# Mutations in a minibinder against an Fe3+-hydroxamate transport protein

The target is the periplasmic component of an ABC-type Fe3+-hydroxamate transport system from Lactobacillaceae.

Target sequence: MAKVGSPMNPSAEKIAATKPTAVYSVTTLKDQFDKSFKQQHITPHFLNLQTVADLQHVVTQMGQRYDRQRAARQANAEIKAAIRTAQQRSHRRSKPRVLVLMGLPGAGYMIGTSKSYVGDLVRLAGGRNVFTSKTQEYIQPNDEAIQNAQPQVILRLEHAMPKLVTSQFQQEFKKSIWQQTPAVKSKRVYDLQEPDFDATANMHVARALRRVSDWLYPEE

Starting binder: ENIVIVFYDPDDDTEVFVFIVADTGGDKLRFTFIIVDPDGDELYESTFDRPPDDLFDMILYLLSFR

Co-folded model of the target and the binder:
């Protein structure tokens, strides 16, 4: 059996051999594949899935491209309905302070800002992300800043190698800096794993948003 | 018409790439689903057919793996 090429460069050659009329990838893979596809004279469509709105744009774009505009509007309407339900649940309630963490296999974690996908879910669910940014999705940890932020809810994204990352968070959270947070004292620390959660938006977004809404505004 | 969709699935202990080739040129829509390890060796391949109008729905389904 002929081998498929290596993940980086020979994969683009193998893809080009199929003589595709369209190649779709995602913006998070652009740095890995953009050069190799250009060498094969292919210009892929790198889909942006950073936020819920970005996902809705991709759904609309695909509906237009493949003449399925009604199906695209229906899919987007389901997402919009989930947003409306989350907004109704948070209506006239004080916004909890939310800290978003992204686990890094073998390397600790990063802080997810208001620009990250999970940060976008927090915003839509009516929470306040304790770290905002106009440009950066993720920033380096800062123990003093975390302590000063006094998070009431902590969301831990465990999308890559979730068993390892979960173990890393369990060890990290033994430290006093976490134990002193309102979130840990009140047991409002939640793990976000596939299929509902990833580092970018996906078609589980309505369910993901409902889960975040439930965590931020639990029923009494 | 061949449409290729390239995703990266890091949810197990090894990095893999998922290649989906959608052949839209006939009376049926043929998908070939290919999983490749980091060395480029093919781990899995499956081919299945869908009605031609299913392309958009399959693209949305595949977006569920991101």
């Amino acid at each position: 059996m002929a081998k498929v090429g290596s993940p980086m460069n020979p994969s683009a050659e193998k893809i080009a051999a199929t003589k595709p009329t369209a190649v779709y990838s995602v913006t998070t893979l652009k740095d890995q594949f953009d050069k190799s596809f250009k060498q094969q004279h292919i210009t892929p469509h790198f889909l942006n899935l950073q936020t819920v709105a970005d996902l809705q744009h991709v759904v609309t774009q695909m509906g237009q491209r493949y003449d399925r505009q009604r199906a695209a509007r229906q899919a987007n309407a389901e997402i919009k309905a989930a947003i409306r339900t989350a907004q109704q649940r948070s209506h006239r309630r004080s916004k909890p302070r939310v800290l978003v963490l992204m686990g890094l296999p073998g390397a600790g974690y990063m802080i997810g800002t208001s620009k990250s996908y999970v940060g976008d879910l927090v915003r839509l669910a009516g929470g306040r992300n304790v770290f905002t940014s106009k440009t950066q999705e993720y920033i380096q940890p800062n123990d003093e800043a975390i302590q000063n932020a006094q998070p009431q809810v902590i969301l831990r994204l465990e999308h890559a190698m979730p068993k390892l990352v979960t173990s890393q968070f369990q060890q990290e959270f033994k430290k006093s800096i976490w134990q002193q947070t309102p979130a840990v004292k009140s047991k409002r620390v939640y793990d976000l794993q596939e299929p509902d959660f990833d580092a970018t938006a996906n078609m589980h977004v309505a369910r993901a948003l409902r889960r975040v809404s439930d965590w931020l505004y639990p029923e009494e | 018409e061949n449409i290729v969709i390239v995703f990266y699935d890091p949810d197990d202990d090894t990095e893999v790439f998922v290649f989906i080739v959608a052949d839209t040129g006939g009376d049926k829509l043929r998908f070939t689903f290919i999983i490749v390890d980091p060395d480029g060796d093919e781990l899995y391949e499956s081919t299945f057919d869908r009605p031609p109008d299913d392309l958009f729905d399959m693209i949305l389904y595949l977006l569920s793996f991101r």

All structures and effects described here are computed predictions, and none has been confirmed by experiment.

## The helix and the second strand

With F56I, predicted binding is much weaker than for the starting design. In the binder's helix, Phe56 lies against target Met62, Gly63, Arg68, Ala71 and Ala72. Glycine and alanine leave room for a broad ring, which the smaller, branched isoleucine probably cannot fill. The model finds no reliable placement for this variant.

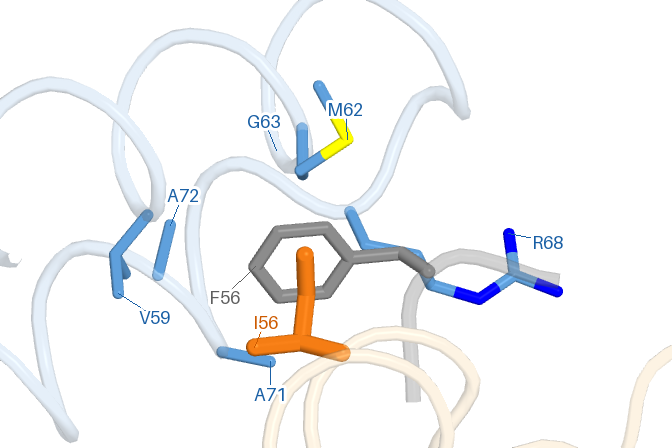
F56I beside target Met62, Gly63, Arg68, Ala71 and Ala72, with the old side chain gray, the new one orange and target residues blue. These views use one predicted model apiece and draw its polar contacts as dashes; only those that persist from model to model count as bonds in the text.

The variant F17I/E42F/D57E is less likely to bind, by the model. Binder Phe17, on the second strand, originally contacts target Met8 and Phe33. The binder's helical Asp57 forms a salt bridge with target Arg68, while its loop residue Glu42 has no consistent partner. Losing the ring at position 17 could matter, but the new complex is too uncertain to separate the three mutations.

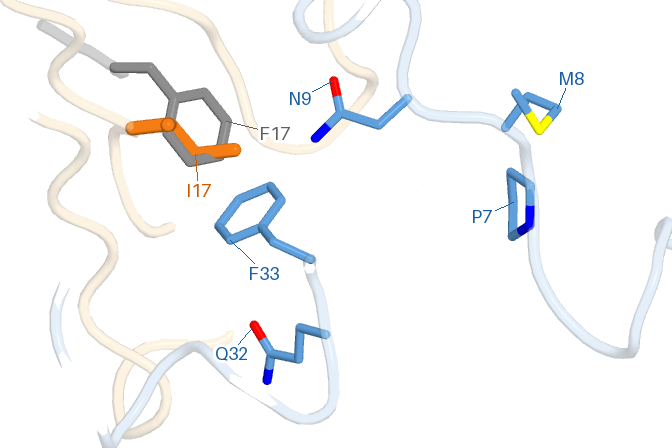
F17I with target Met8, Gln32 and Phe33.

D39K leaves predicted binding essentially unchanged and is not kept. Binder Asp39 sits in a loop that only grazes target Pro7, and the lysine finds no lasting contact. A few contacts drop out elsewhere, but the charge at this peripheral site appears to matter little.

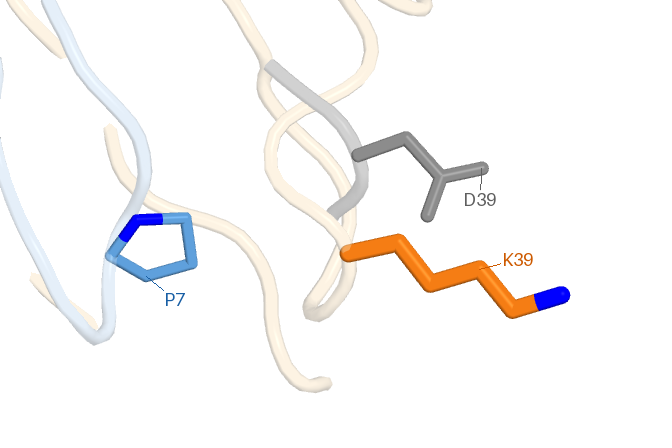
D39K near target Pro7.

For F19M/E42H/L60N, the modelled interface deteriorates sharply. In the starting binder, Phe19 on the second strand rests on target Ser11 and Ile15, Leu60 in the helix meets target Val59, and Glu42 has no regular contact. Trading a ring for a flexible chain and a leucine for a polar amide could each erode nonpolar packing, but the variant has no dependable pose in which to check this.

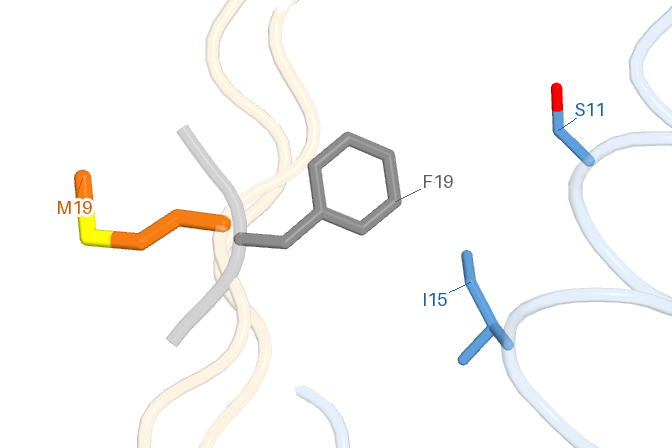
F19M with target Ser11 and Ile15.

## The first strand and the helix

D11L makes the modelled interaction stronger. Binder Asp11, on the first strand, lies against target Glu194, bringing two negative charges together. Leucine removes that pairing and contacts target His159 instead. Relief of repulsion and the new packing may both contribute, outweighing a lost hydrogen bond from binder Glu1 to target Thr21. This variant becomes the best design so far.

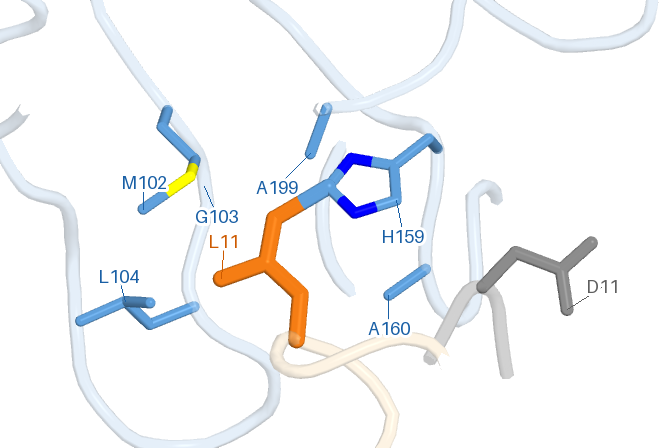
D11L near target Met102, Leu104 and His159, with the old binder laid onto the new pose.

Adding L55P weakens predicted binding. Leucine and proline at this position in the binder's helix both touch target Tyr66, so the local contact does not explain the result. Proline lacks a backbone NH and may alter the beginning of the helix. Contacts shift elsewhere too: binder Asp54 gains a salt bridge with target Arg68, while binder Phe17 loses target Phe33.

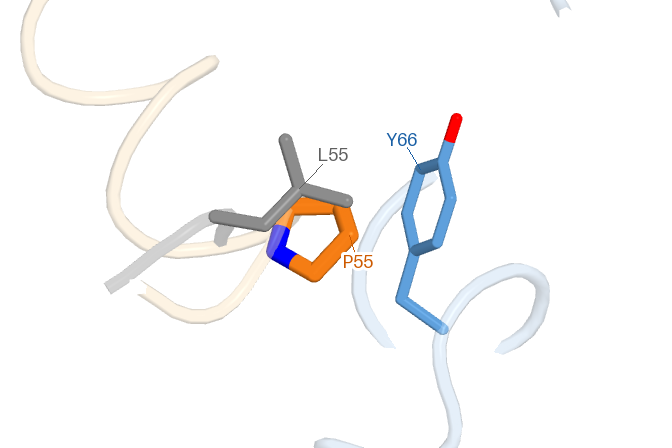
L55P beside target Tyr66.

The modelled interaction also gets weaker with N2I/V16I/I59V. On the binder's first strand, Ile2 touches target Thr18 and Pro20 but cannot make the side-chain hydrogen bond that Asn2 donates to the Thr18 backbone. Binder Ile16, on the second strand, gains target Phe33 as binder Phe17 loses it. In the binder's helix, Val59 keeps target Met62 but no longer reaches target Tyr66. This variant alone cannot show which change is responsible.

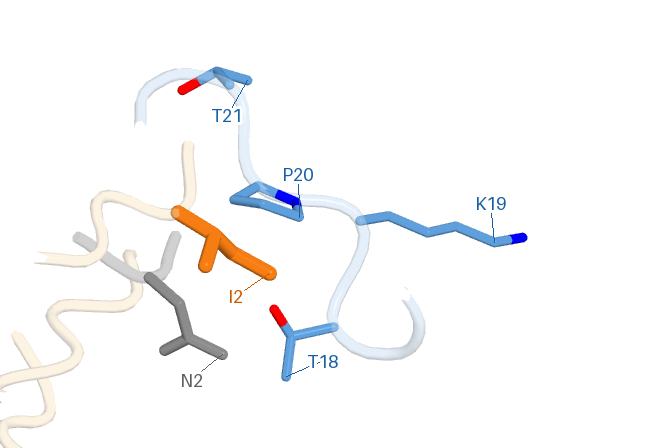
N2I with target Thr18, Lys19, Pro20 and Thr21.

F56D makes the binder far less likely to bind, by the model, and leaves its position unresolved. Aspartate puts a short, charged group where the ring covers the largely nonpolar patch around target Gly63, Ala71 and Ala72. Nearby target Arg68 apparently cannot compensate. Since hydrophobic isoleucine also fares badly, the site probably needs the ring's size and shape as well as its nonpolar character.

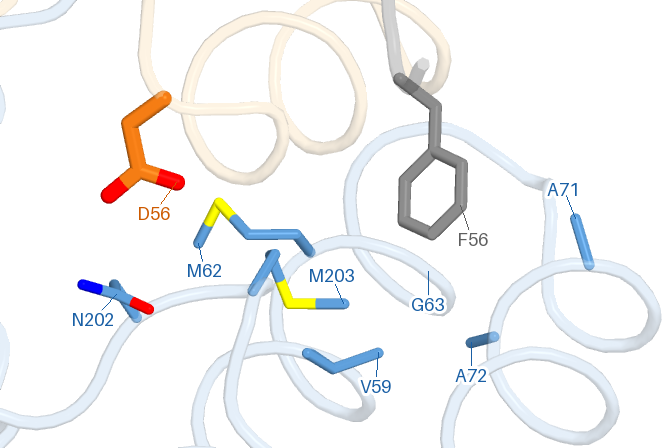
F56D among target Val59, Met62, Gly63, Ala71 and Ala72, with the variant laid onto the earlier design's pose.

Predicted binding is much weaker with L60R. In the best design so far, Leu60 of the binder's helix nestles against target Val59 and Met203. Arginine would bring a long, charged side chain to these hydrophobic partners. That mismatch is a likely cause, although the model cannot place the variant with confidence.

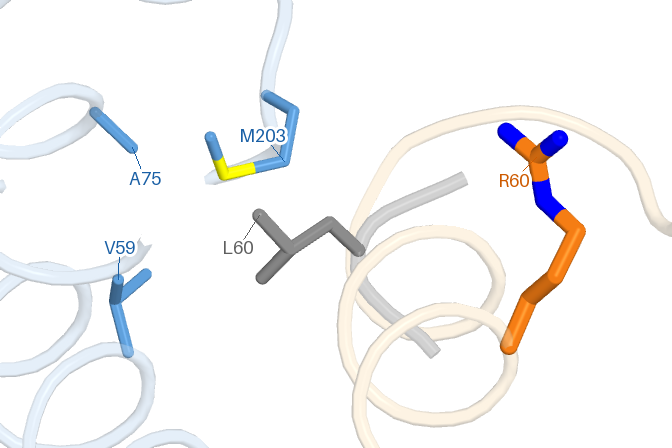
L60R near target Val59, Ala75 and Met203, with the variant laid onto the earlier design's pose.

## The C-terminus and neighboring contacts

With Y8K/P10L/R66T, the modelled interface improves. On the binder's first strand, Lys8 retains the contact that tyrosine makes with target Leu29, and neither proline nor leucine at position 10 has a steady partner at this stage. At the binder's C-terminus, Arg66 touches target Val26, whereas Thr66 meets target Leu49 and hydrogen-bonds to the backbone of target Ala201.

Binder Glu45 also gains a salt bridge with target Lys14, and binder Asp53 replaces Asp57 as the partner of target Arg68. The terminal hydrogen bond is a plausible benefit, but no single mutation can be credited. All three are carried forward alongside D11L.

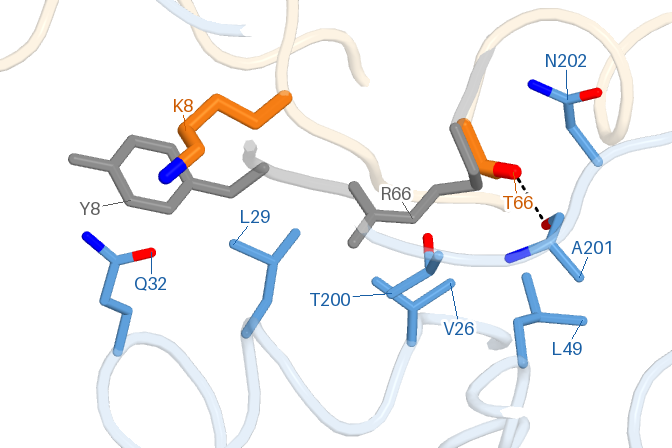
R66T and Y8K with target Val26, Leu29, Leu49 and Ala201.

D37Q/L55V/L63F greatly weakens the modelled interaction. Binder Asp37, in a loop, only brushes target Met8, and glutamine holds no contact there. In the binder's helix, Val55 still touches target Tyr66, while Phe63 presses on target Leu47, Leu49 and Val58, which leucine scarcely reaches. Elsewhere, binder Phe17 loses target Met8. The larger ring might crowd its site, but the cause is not isolated, and added contact evidently does not guarantee a better prediction.

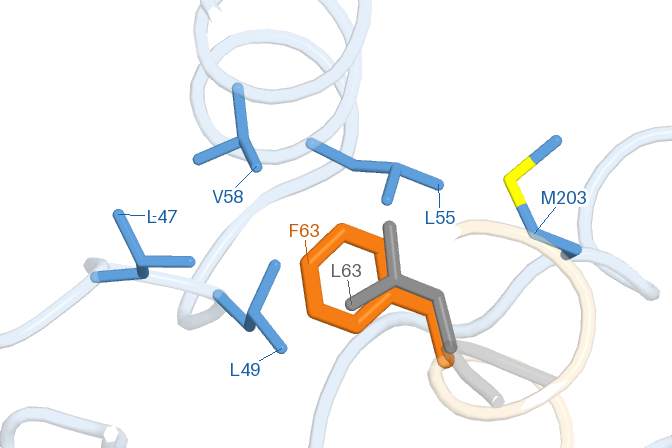
L63F with target Leu47, Leu49, Val58 and Met203.

T66N strengthens predicted binding and is kept. Like threonine, the binder's terminal asparagine contacts target Leu49 and hydrogen-bonds to the backbone of target Ala201, so the local partners do not account for the gain. The amide may offer a better geometry. Farther away, binder Phe19 gains target Phe37 and binder Val36 gains target Met8, suggesting a slightly different seating of the binder's sheet.

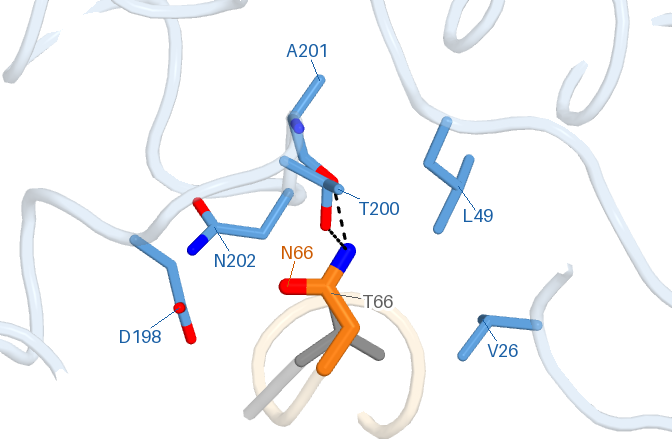
T66N with target Val26, Leu49, Thr200 and Ala201.

## Around target Tyr24, Tyr66 and Thr18

The modelled interface deteriorates markedly with I5L/P38E/I59V. On the binder's first strand, Leu5 keeps isoleucine's contact with target Tyr24. Binder loop position 38 stays at the fringe of target Pro7 and Met8. Binder Val59 again holds target Met62 but loses target Tyr66. That is the clearest local loss, though the other mutations may contribute.

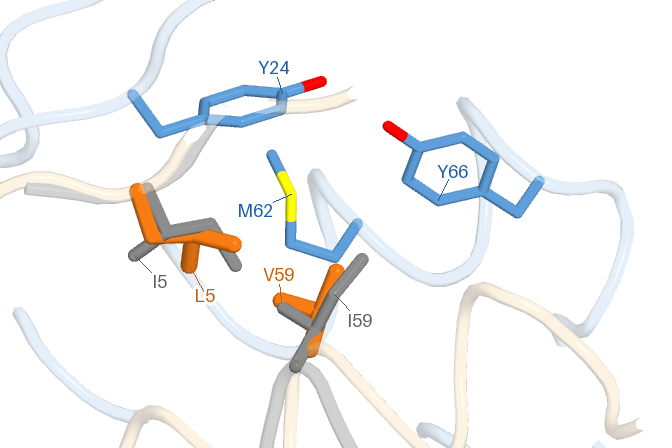
I59V and I5L with target Tyr24, Met62 and Tyr66.

L55P, now applied to the design carrying Asn66, gives much weaker predicted binding. Binder Pro55 still touches target Tyr66, and binder Asp54 again gains a salt bridge with target Arg68. The contacts offer no clear explanation, but a penalty in both backgrounds is consistent with proline disturbing the helix or covering the tyrosine less well than leucine.

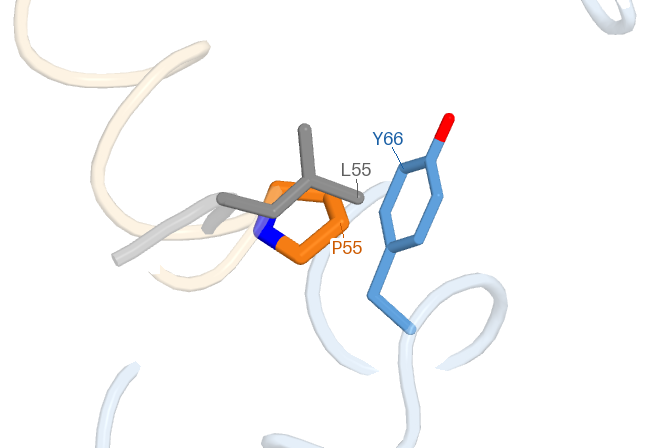
L55P against target Tyr66.

N2I on its own leaves the binder much less likely to bind, by the model. Binder Ile2 preserves the backbone hydrogen bonds to target Thr21 and touches target Thr18 and Pro20, but the side-chain hydrogen bond to the Thr18 backbone is gone. Binder Phe17 also loses target Met8, Gln32 and Phe33, despite new contacts from its neighbors. Asparagine may therefore anchor the end of the strand in a way that nonpolar packing cannot replace.

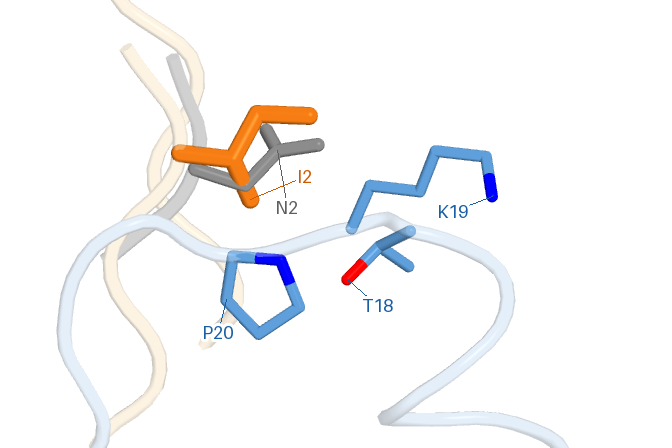
N2I beside target Thr18, Lys19 and Pro20.

With I59V alone, the modelled interaction gets much weaker. Binder Ile59 spans target Met62 and Tyr66, while valine, one carbon shorter, reaches only Met62. The same contact disappears in both combined variants containing this mutation, which suggests that the reach to the tyrosine matters.

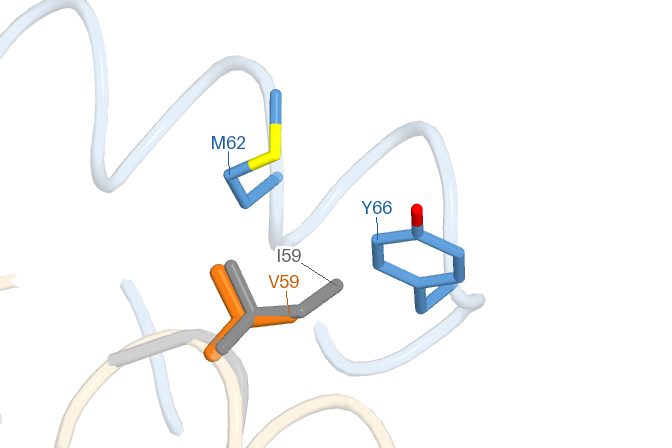
I59V with target Met62 and Tyr66.

## The interface as a whole

The best design overall is the T66N variant, which differs from the starting binder by Y8K/P10L/D11L/R66N. Its predicted binding is far stronger than at the start, and its interface is modelled with confidence.

Final binder: ENIVIVFKDLLDDTEVFVFIVADTGGDKLRFTFIIVDPDGDELYESTFDRPPDDLFDMILYLLSFN

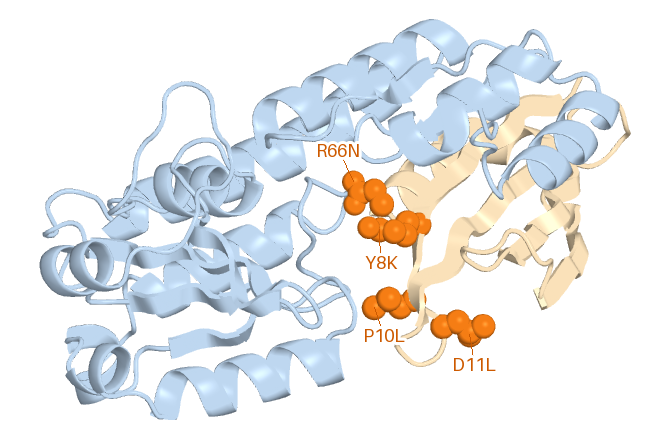
The whole final complex, with the target pale blue, the binder pale orange and the side chains that differ from the start shown as orange spheres.

The predictions favor a binder that combines strand pairing with a closely fitted hydrophobic helix. Binder Val4 and Val6 make backbone hydrogen bonds to the target strand containing Ala22 and Tyr24, and binder Asn2 adds a side-chain hydrogen bond to the backbone of target Thr18. On the binder's second strand, Phe17 and Phe19 cover target Met8, Ile15, Phe33 and Phe37, although neither ring is tested alone.

Along the binder's helix, the model prefers an aromatic ring at position 56 over target Gly63, Ala71 and Ala72, and an isoleucine at 59 that reaches both target Met62 and Tyr66. It also favors leucine at 55 against target Tyr66 and at 60 against target Val59. At binder position 11, near target Glu194, leucine is preferred to an acid. At the C-terminus, a small polar residue can hydrogen-bond to the backbone of target Ala201, with asparagine predicted to do better than threonine.

The changes to avoid, by these predictions, are shrinking binder residues 56 or 59, placing charge at 56 or 60, introducing proline at 55, and giving up the hydrogen-bonding side chain at 2.